# Substitutions in a minibinder against a lipocalin-like domain-containing protein

Target sequence: MEFTGTWHIYEMSNWDEEYFNMEVQAYIEIDEKGNGEFQFGLVFGSIDGDIVKDGNGNKLEFTWEGNDECDEASGSGWLKLEGENELEGKIKMHNGDSSTVLARRA

Starting minibinder, 68 residues: SEEERELERIAEELIREAREVPLRKMQPRAIERLRERGFTDPRLAEKALKYLLVKIRIAKEREAAAAQ

A model of the two together, with the target as the first chain:
Amino acid sequence: MEFTGTWHIYEMSNWDEEYFNMEVQAYIEIDEKGNGEFQFGLVFGSIDGDIVKDGNGNKLEFTWEGNDECDEASGSGWLKLEGENELEGKIKMHNGDSSTVLARRA
Amino acid sequence: SEEERELERIAEELIREAREVPLRKMQPRAIERLRERGFTDPRLAEKALKYLLVKIRIAKEREAAAAQ
Repeated sequence: MEFTGTWHIYEMSNWDEEYFNMEVQAYIEIDEKGNGEFQFGLVFGSIDGDIVKDGNGNKLEFTWEGNDECDEASGSGWLKLEGENELEGKIKMHNGDSSTVLARRA
Repeated sequence: SEEERELERIAEELIREAREVPLRKMQPRAIERLRERGFTDPRLAEKALKYLLVKIRIAKEREAAAAQ
């Protein structure tokens, strides 16, 4: 199982689809090294990630840097694979909101 | 219709409130405002929320461009 690819976000705990899909279809994109990017609503983040062990599986732990509208934004989060085509995780904004996410491979 | 006029009044209110507030924080505010003003049917509220978020975003972009 691997994180690499494009993942479409279909659920967030803190925002409805009307927000998180309003600009683009919300997504998380990960390369082979665990780096990548995401966008939900008007929040964009460049992902700097490390793949680490989590029990018998793998967890991608990351920090991110980007923008919320015209303001600089940054934070952290994590992703876990649930089978081949399902991703769960959390995106946290520094000194701000956080949300769980569920995504499915594009 | 009176419903459409009320929605436009709500949009104007939220646009003023959103001047220094990110759109991600305006979503819950818009939801509560719609509920308070009688937009309680779930399907209507969903469409109204989408409309409001688009209107707020457009207004914020116009203000940002004008400030350049």

The site on this lipocalin-like domain-containing protein combines aromatic and aliphatic side chains (W15, Y19, M22, L42, M93) with acidic ones (D16, E18, E23, D68, E69, D97). E18 and Y19 lie in a helix, M93 and D97 in strands, and the rest in loops. The binder faces them with its second and third helices.

All structures and binding effects described here are computed predictions, not experimental measurements. Each design is built from and compared with the baseline, the best design so far. Substitutions always refer to the binder.

1. L23F/E46D. In helix 2, binder L23 rests against target Y19, M22 and L42 and makes a backbone hydrogen bond to E69; in helix 3, binder E46 lies against target E18. The variant shows greatly reduced predicted binding. It cannot be placed on the target reliably. Phenylalanine may be too bulky for the leucine's site, but the two effects cannot be separated. The start remains the baseline.

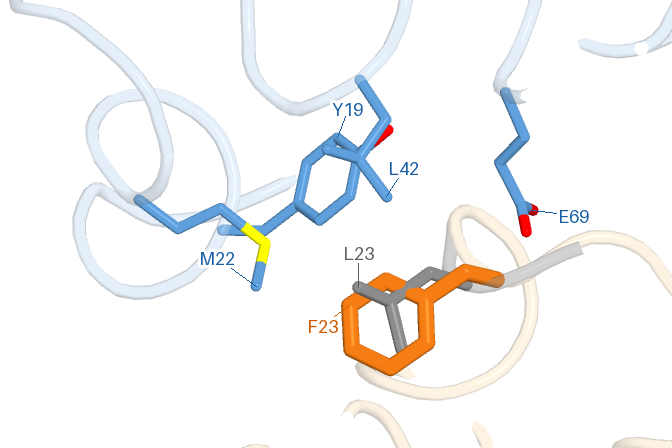
L23F with target Y19, M22, L42 and E69; close-ups show the old side chain in gray, the new one in orange and target residues in blue. The close-ups each come from a single predicted structure, whose polar contacts are dashed; a bond that most other predictions lack is treated as absent in the text.

2. E46K. Binder E46 holds its negative charge close to that of target E18. The prediction is that this substitution strongly enhances binding. K46 still lies against target E18 and forms salt bridges with both E17 and E18, so the gain probably comes from turning repulsion into attraction. This design becomes the baseline.

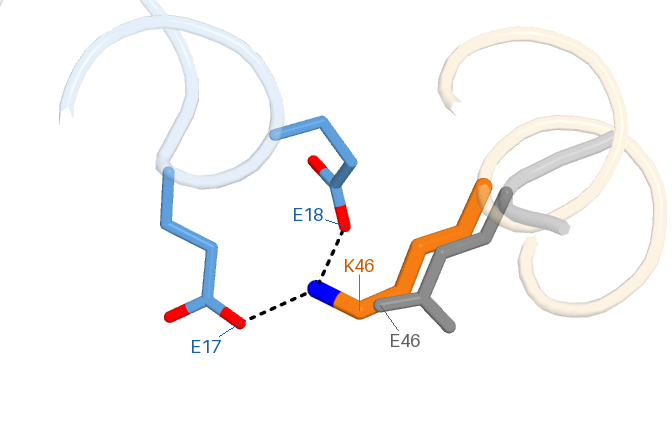
E46K with target E17 and E18.

3. Q27K. Binder Q27, in helix 2, contacts target W15, D16 and Y19 and hydrogen-bonds to the D16 backbone. Swapping in lysine is expected to leave a much weaker binder. No dependable binding mode emerges. Despite the acidic surroundings, a positive charge apparently cannot replace the fit and hydrogen bonding of the glutamine amide. The baseline stands.

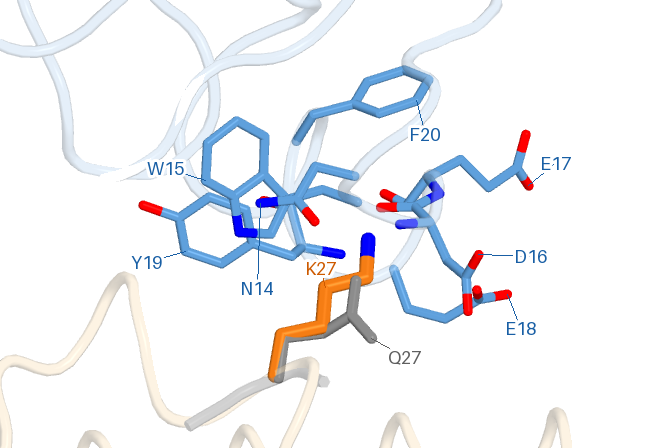
Q27K laid onto the baseline pose, with target residues N14 through F20.

4. K46N/R57H. Binder K46 pairs with target E17 and E18, while binder R57, also in helix 3, pairs with target E23 and lies over M22 and L42. The variant's predicted affinity decreases sharply. N46 only grazes target E18, and H57 keeps the nonpolar contacts but meets target E23 through a hydrogen bond. Losing salt bridges at both positions is the likely cause, in unknown proportions. Neither substitution is kept.

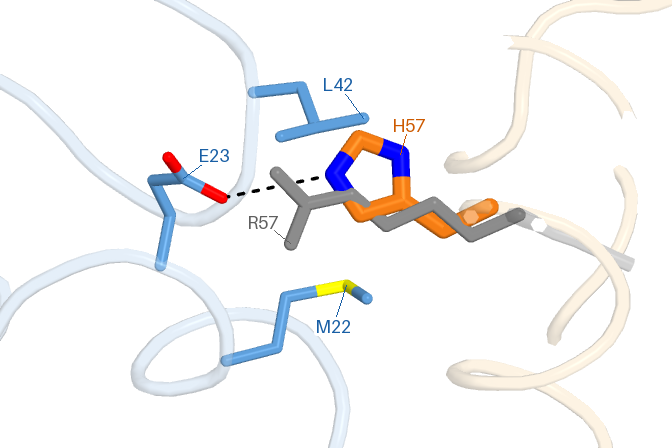
R57H with target M22, E23 and L42.

5. Q27I. This replaces the glutamine that sits against target W15, D16 and Y19 with a branched hydrocarbon. The variant shows much poorer computed binding. Its position on the target is uncertain. Isoleucine's side chain cannot hydrogen-bond to the target D16 backbone, and nonpolar contact with the nearby rings seems not to compensate. Q27 stays.

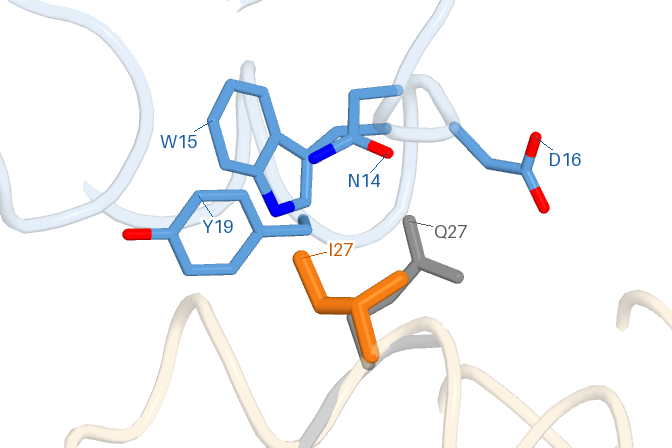
Q27I laid onto the baseline pose, with target N14, W15, D16 and Y19.

6. R24E/R57L. Binder R24, in helix 2, forms salt bridges with target D68 and D97, contacts W15, Y19 and M93, and makes a backbone hydrogen bond to W15. Binder R57 pairs with target E23 and touches M22 and L42. The predicted effect is a large loss of binding. No reliable complex is obtained. E24 would face two target carboxylates and L57 cannot form a salt bridge, so either could contribute. Both arginines are retained.

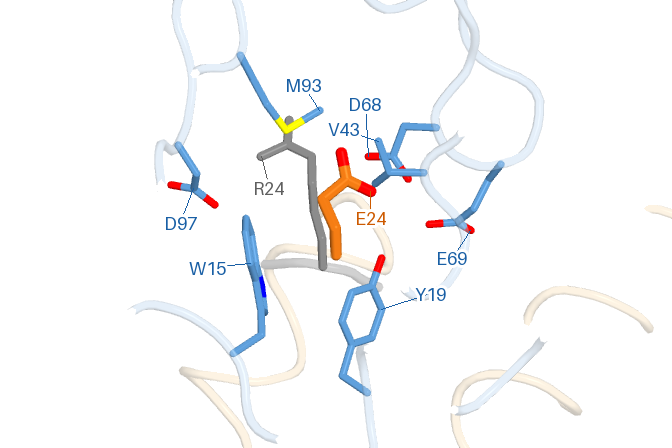
R24E laid onto the baseline pose, with target residues including W15, Y19, D68, M93 and D97.

7. P22E. Binder P22, in the loop before helix 2, makes only slight contact with target D68 and E69. Introducing glutamate is expected to give a far weaker binder. The variant has no well-defined placement. The added carboxylate may repel the acidic target loop, and removing proline may also loosen the start of the helix. The baseline is unchanged.

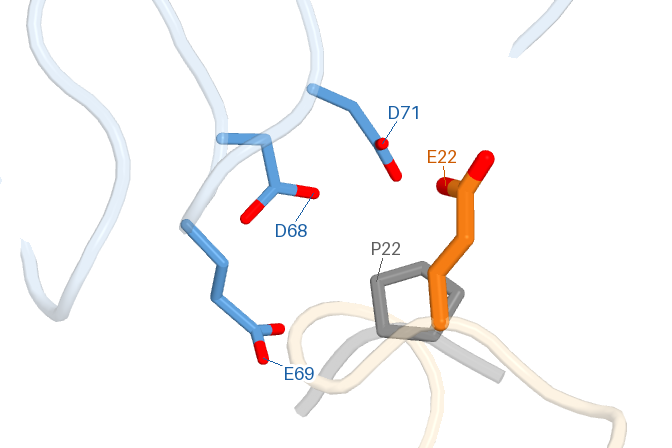
P22E laid onto the baseline pose, with target D68, E69 and D71.

8. L23Y/Q27M. Binder L23 covers target Y19, M22 and L42, and binder Q27, a helical turn away, meets target W15, D16 and Y19. Modelled affinity falls steeply. The binder adopts a different pose, in which Y23 hydrogen-bonds to target E23 and touches V24, while M27 lies against target L42. The shift suggests that the original arrangement cannot accommodate this pair, which is not carried forward.

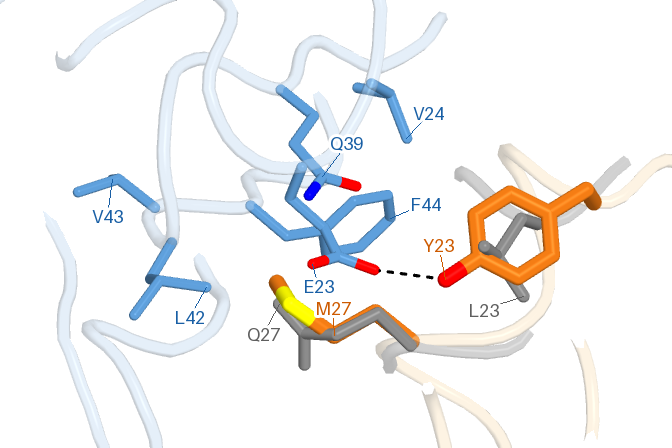
L23Y/Q27M with the baseline binder laid onto the variant's pose, beside target E23, V24, Q39, L42, V43 and F44.

9. L23M/L53F. Binder L23 contacts target Y19, M22 and L42; binder L53, in helix 3, contacts target E18 and Y19. The variant shows markedly reduced predicted binding. M23 lies against target M22, L42 and E69 and keeps the backbone hydrogen bond, and F53 touches target E18. However, binder positions 23, 27 and 53 all lose contact with target Y19, which plausibly explains the drop. Both leucines stay.

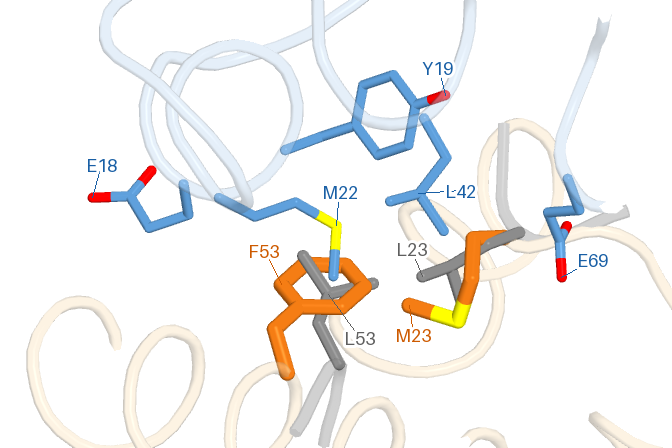
L23M/L53F with target E18, Y19, M22, L42 and E69.

10. Q27L/K50H. Binder Q27 hydrogen-bonds to the target D16 backbone, whereas binder K50, in helix 3, just brushes target E18. The pair is predicted to weaken binding severely. The complex is too uncertain to assign contacts. Loss of the glutamine amide would fit designs 3 and 5, although K50H may contribute. Neither is adopted.

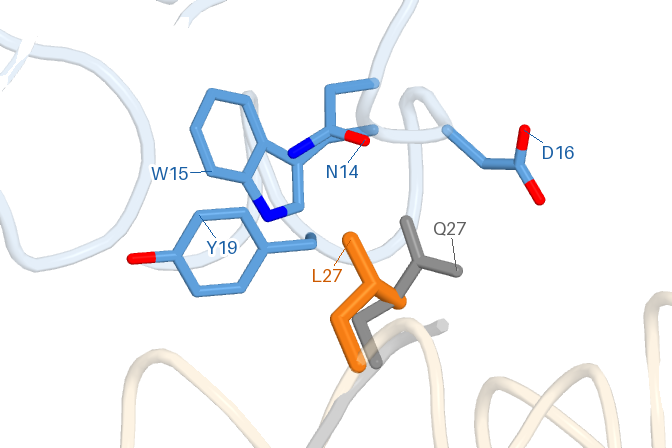
Q27L laid onto the baseline pose, with target N14, W15, D16 and Y19.

11. K25E. Binder K25, in helix 2, forms a salt bridge with target D97. Swapping in glutamate is expected to make the binder much weaker. No trustworthy pose results. The likely reason is that an attraction to target D97 becomes a repulsion. K25 is kept.

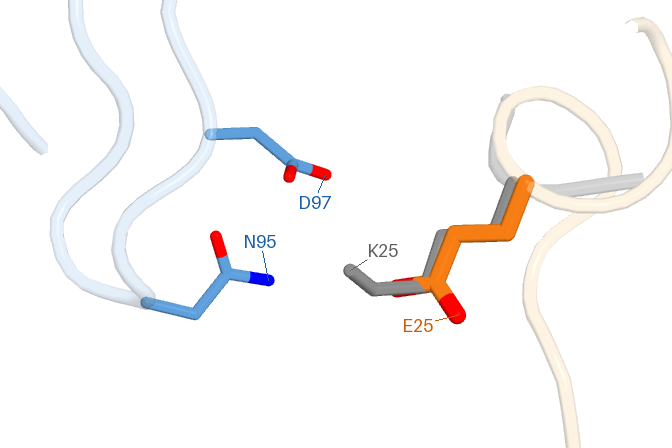
K25E with target N95 and D97.

12. I31Y/K50Q. Binder I31, in helix 2, scarcely reaches target D16, and binder K50 has similarly slight contact with target E18. The variant's predicted affinity increases. Y31 lies against target D16 and hydrogen-bonds to it, and Q50 settles against target E18. Elsewhere, binder K60 gains packing against target E69, while binder Q27 loses contact with target Y19. Closer contact at the substituted positions may explain the gain, but neither can be credited alone. This design becomes the baseline.

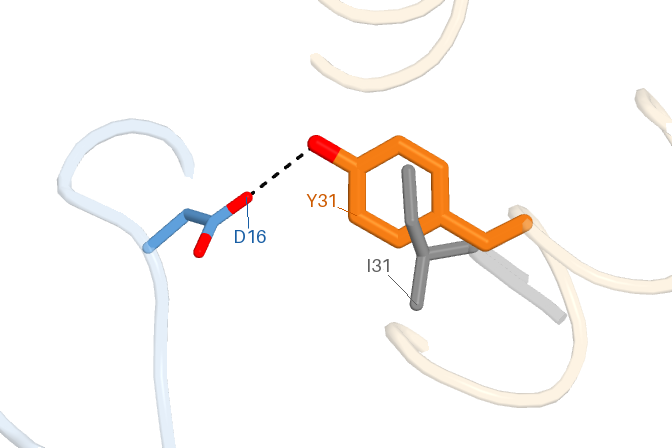
I31Y with target D16.

13. Q50R. Binder Q50 rests against target E18. The prediction is that binding is essentially unchanged. R50 touches the same residue without forming a salt bridge, which may be why the extra charge brings no clear benefit. The baseline remains design 12.

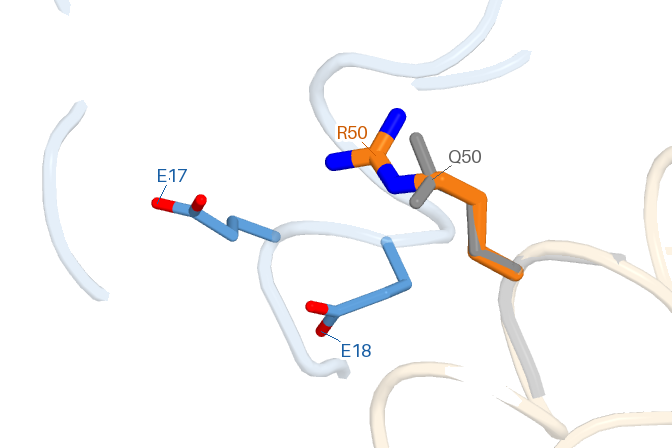
Q50R with target E17 and E18.

14. P22I/K46Y. Binder P22 sits at the edge of target D68 and E69, and binder K46 forms a salt bridge with target E18. These substitutions are expected to leave a far weaker binder. Its placement is unresolved. Tyrosine gives up the charge pair, and isoleucine may remove a backbone constraint supplied by proline, as is also possible for glutamate in design 7. Neither is kept.

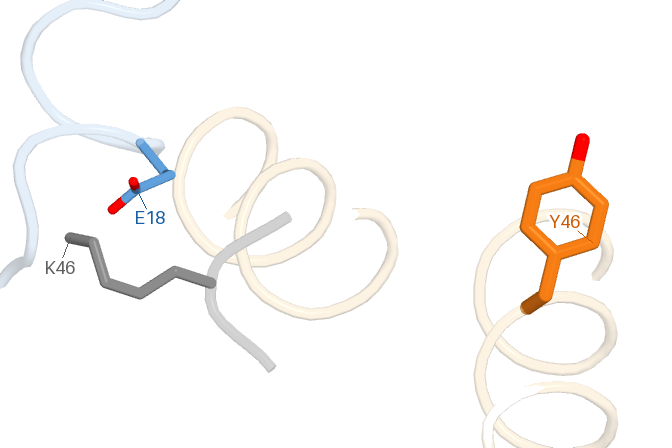
K46Y laid onto the baseline pose, with target E18.

15. K60E. Binder K60, in helix 3, lies against target E69 and forms a salt bridge with it. Computed affinity decreases greatly. No credible complex is modelled. As in design 11, the substitution probably sets an acid against an acid where opposite charges had paired. The baseline stands.

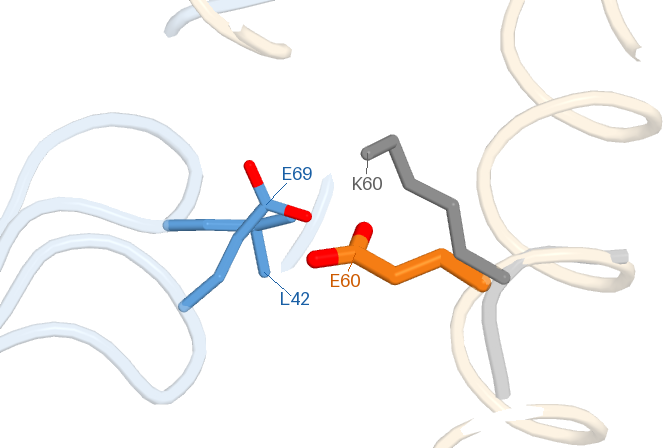
K60E laid onto the baseline pose, with target L42 and E69.

16. E20G/Q50R. Binder E20 is a loop residue with no consistent target contact, and binder Q50 touches target E18. The variant shows improved predicted binding. G20 likewise makes no consistent contact, and R50 only skims target E18. Binder Q27 regains target Y19 and adds a hydrogen bond to D16. Meanwhile binder Y31 loses its hydrogen bond to target D16, and binder L53 and R57 lose contact with target M22. These mixed changes do not clearly explain the gain. Comparison with design 13 points to E20G, at least alongside R50, perhaps through reduced negative charge or altered loop geometry. Both substitutions are kept.

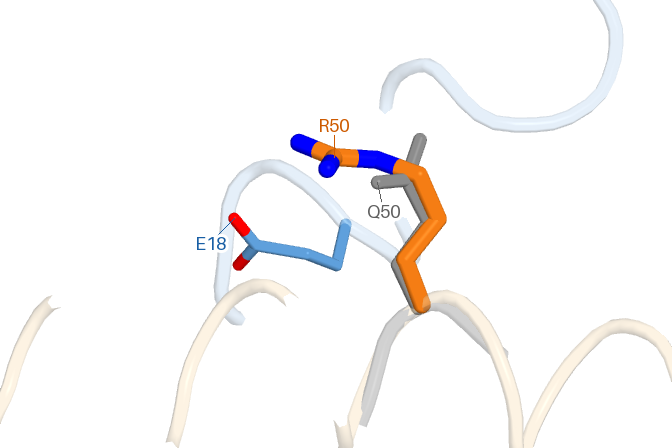
Q50R with target E18.

Design 16 is the best overall. It differs from the start by E20G/I31Y/E46K/K50R, is predicted to bind far better, and has a confidently modelled interface.

Final sequence: SEEERELERIAEELIREARGVPLRKMQPRAYERLRERGFTDPRLAKKALRYLLVKIRIAKEREAAAAQ

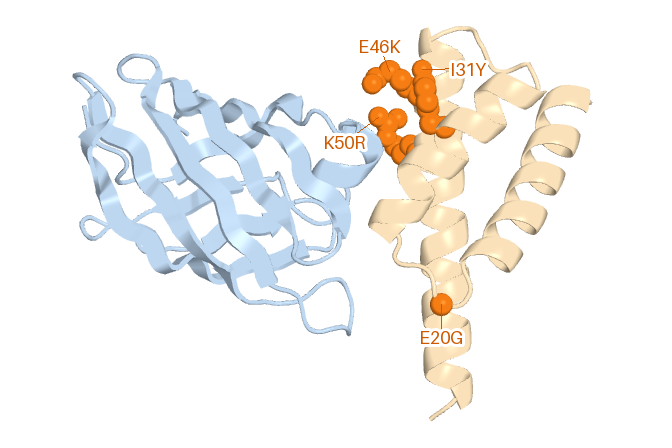
The final complex, with the target in pale blue, the binder in pale orange and side chains that differ from the start as orange spheres.

The predictions favor a binder that surrounds a closely fitted nonpolar contact with positive charges matched to the target's acids. Binder R24 pairs with target D68 and D97 while lying against W15, Y19 and M93. Binder K25, K46, R57 and K60 pair with target D97, E18, E23 and E69, respectively. Single substitutions support lysine over glutamate at positions 25, 46 and 60, whereas the evidence for R24 and R57 comes from contacts and paired substitutions.

At the center, the predictions favor leucines at binder positions 23 and 53 against target Y19, and glutamine at 27 to hydrogen-bond with target D16. Binder P28 lies against target W15, and proline is preferred at binder position 22. Tyrosine at 31 and glycine at 20 each belong to a favorable pair of substitutions, and position 50 accepts glutamine or arginine. The changes to avoid are acidic residues facing the target's carboxylates, larger side chains at 23 and 53 (tested only in pairs), and replacement of Q27, even by a positive residue.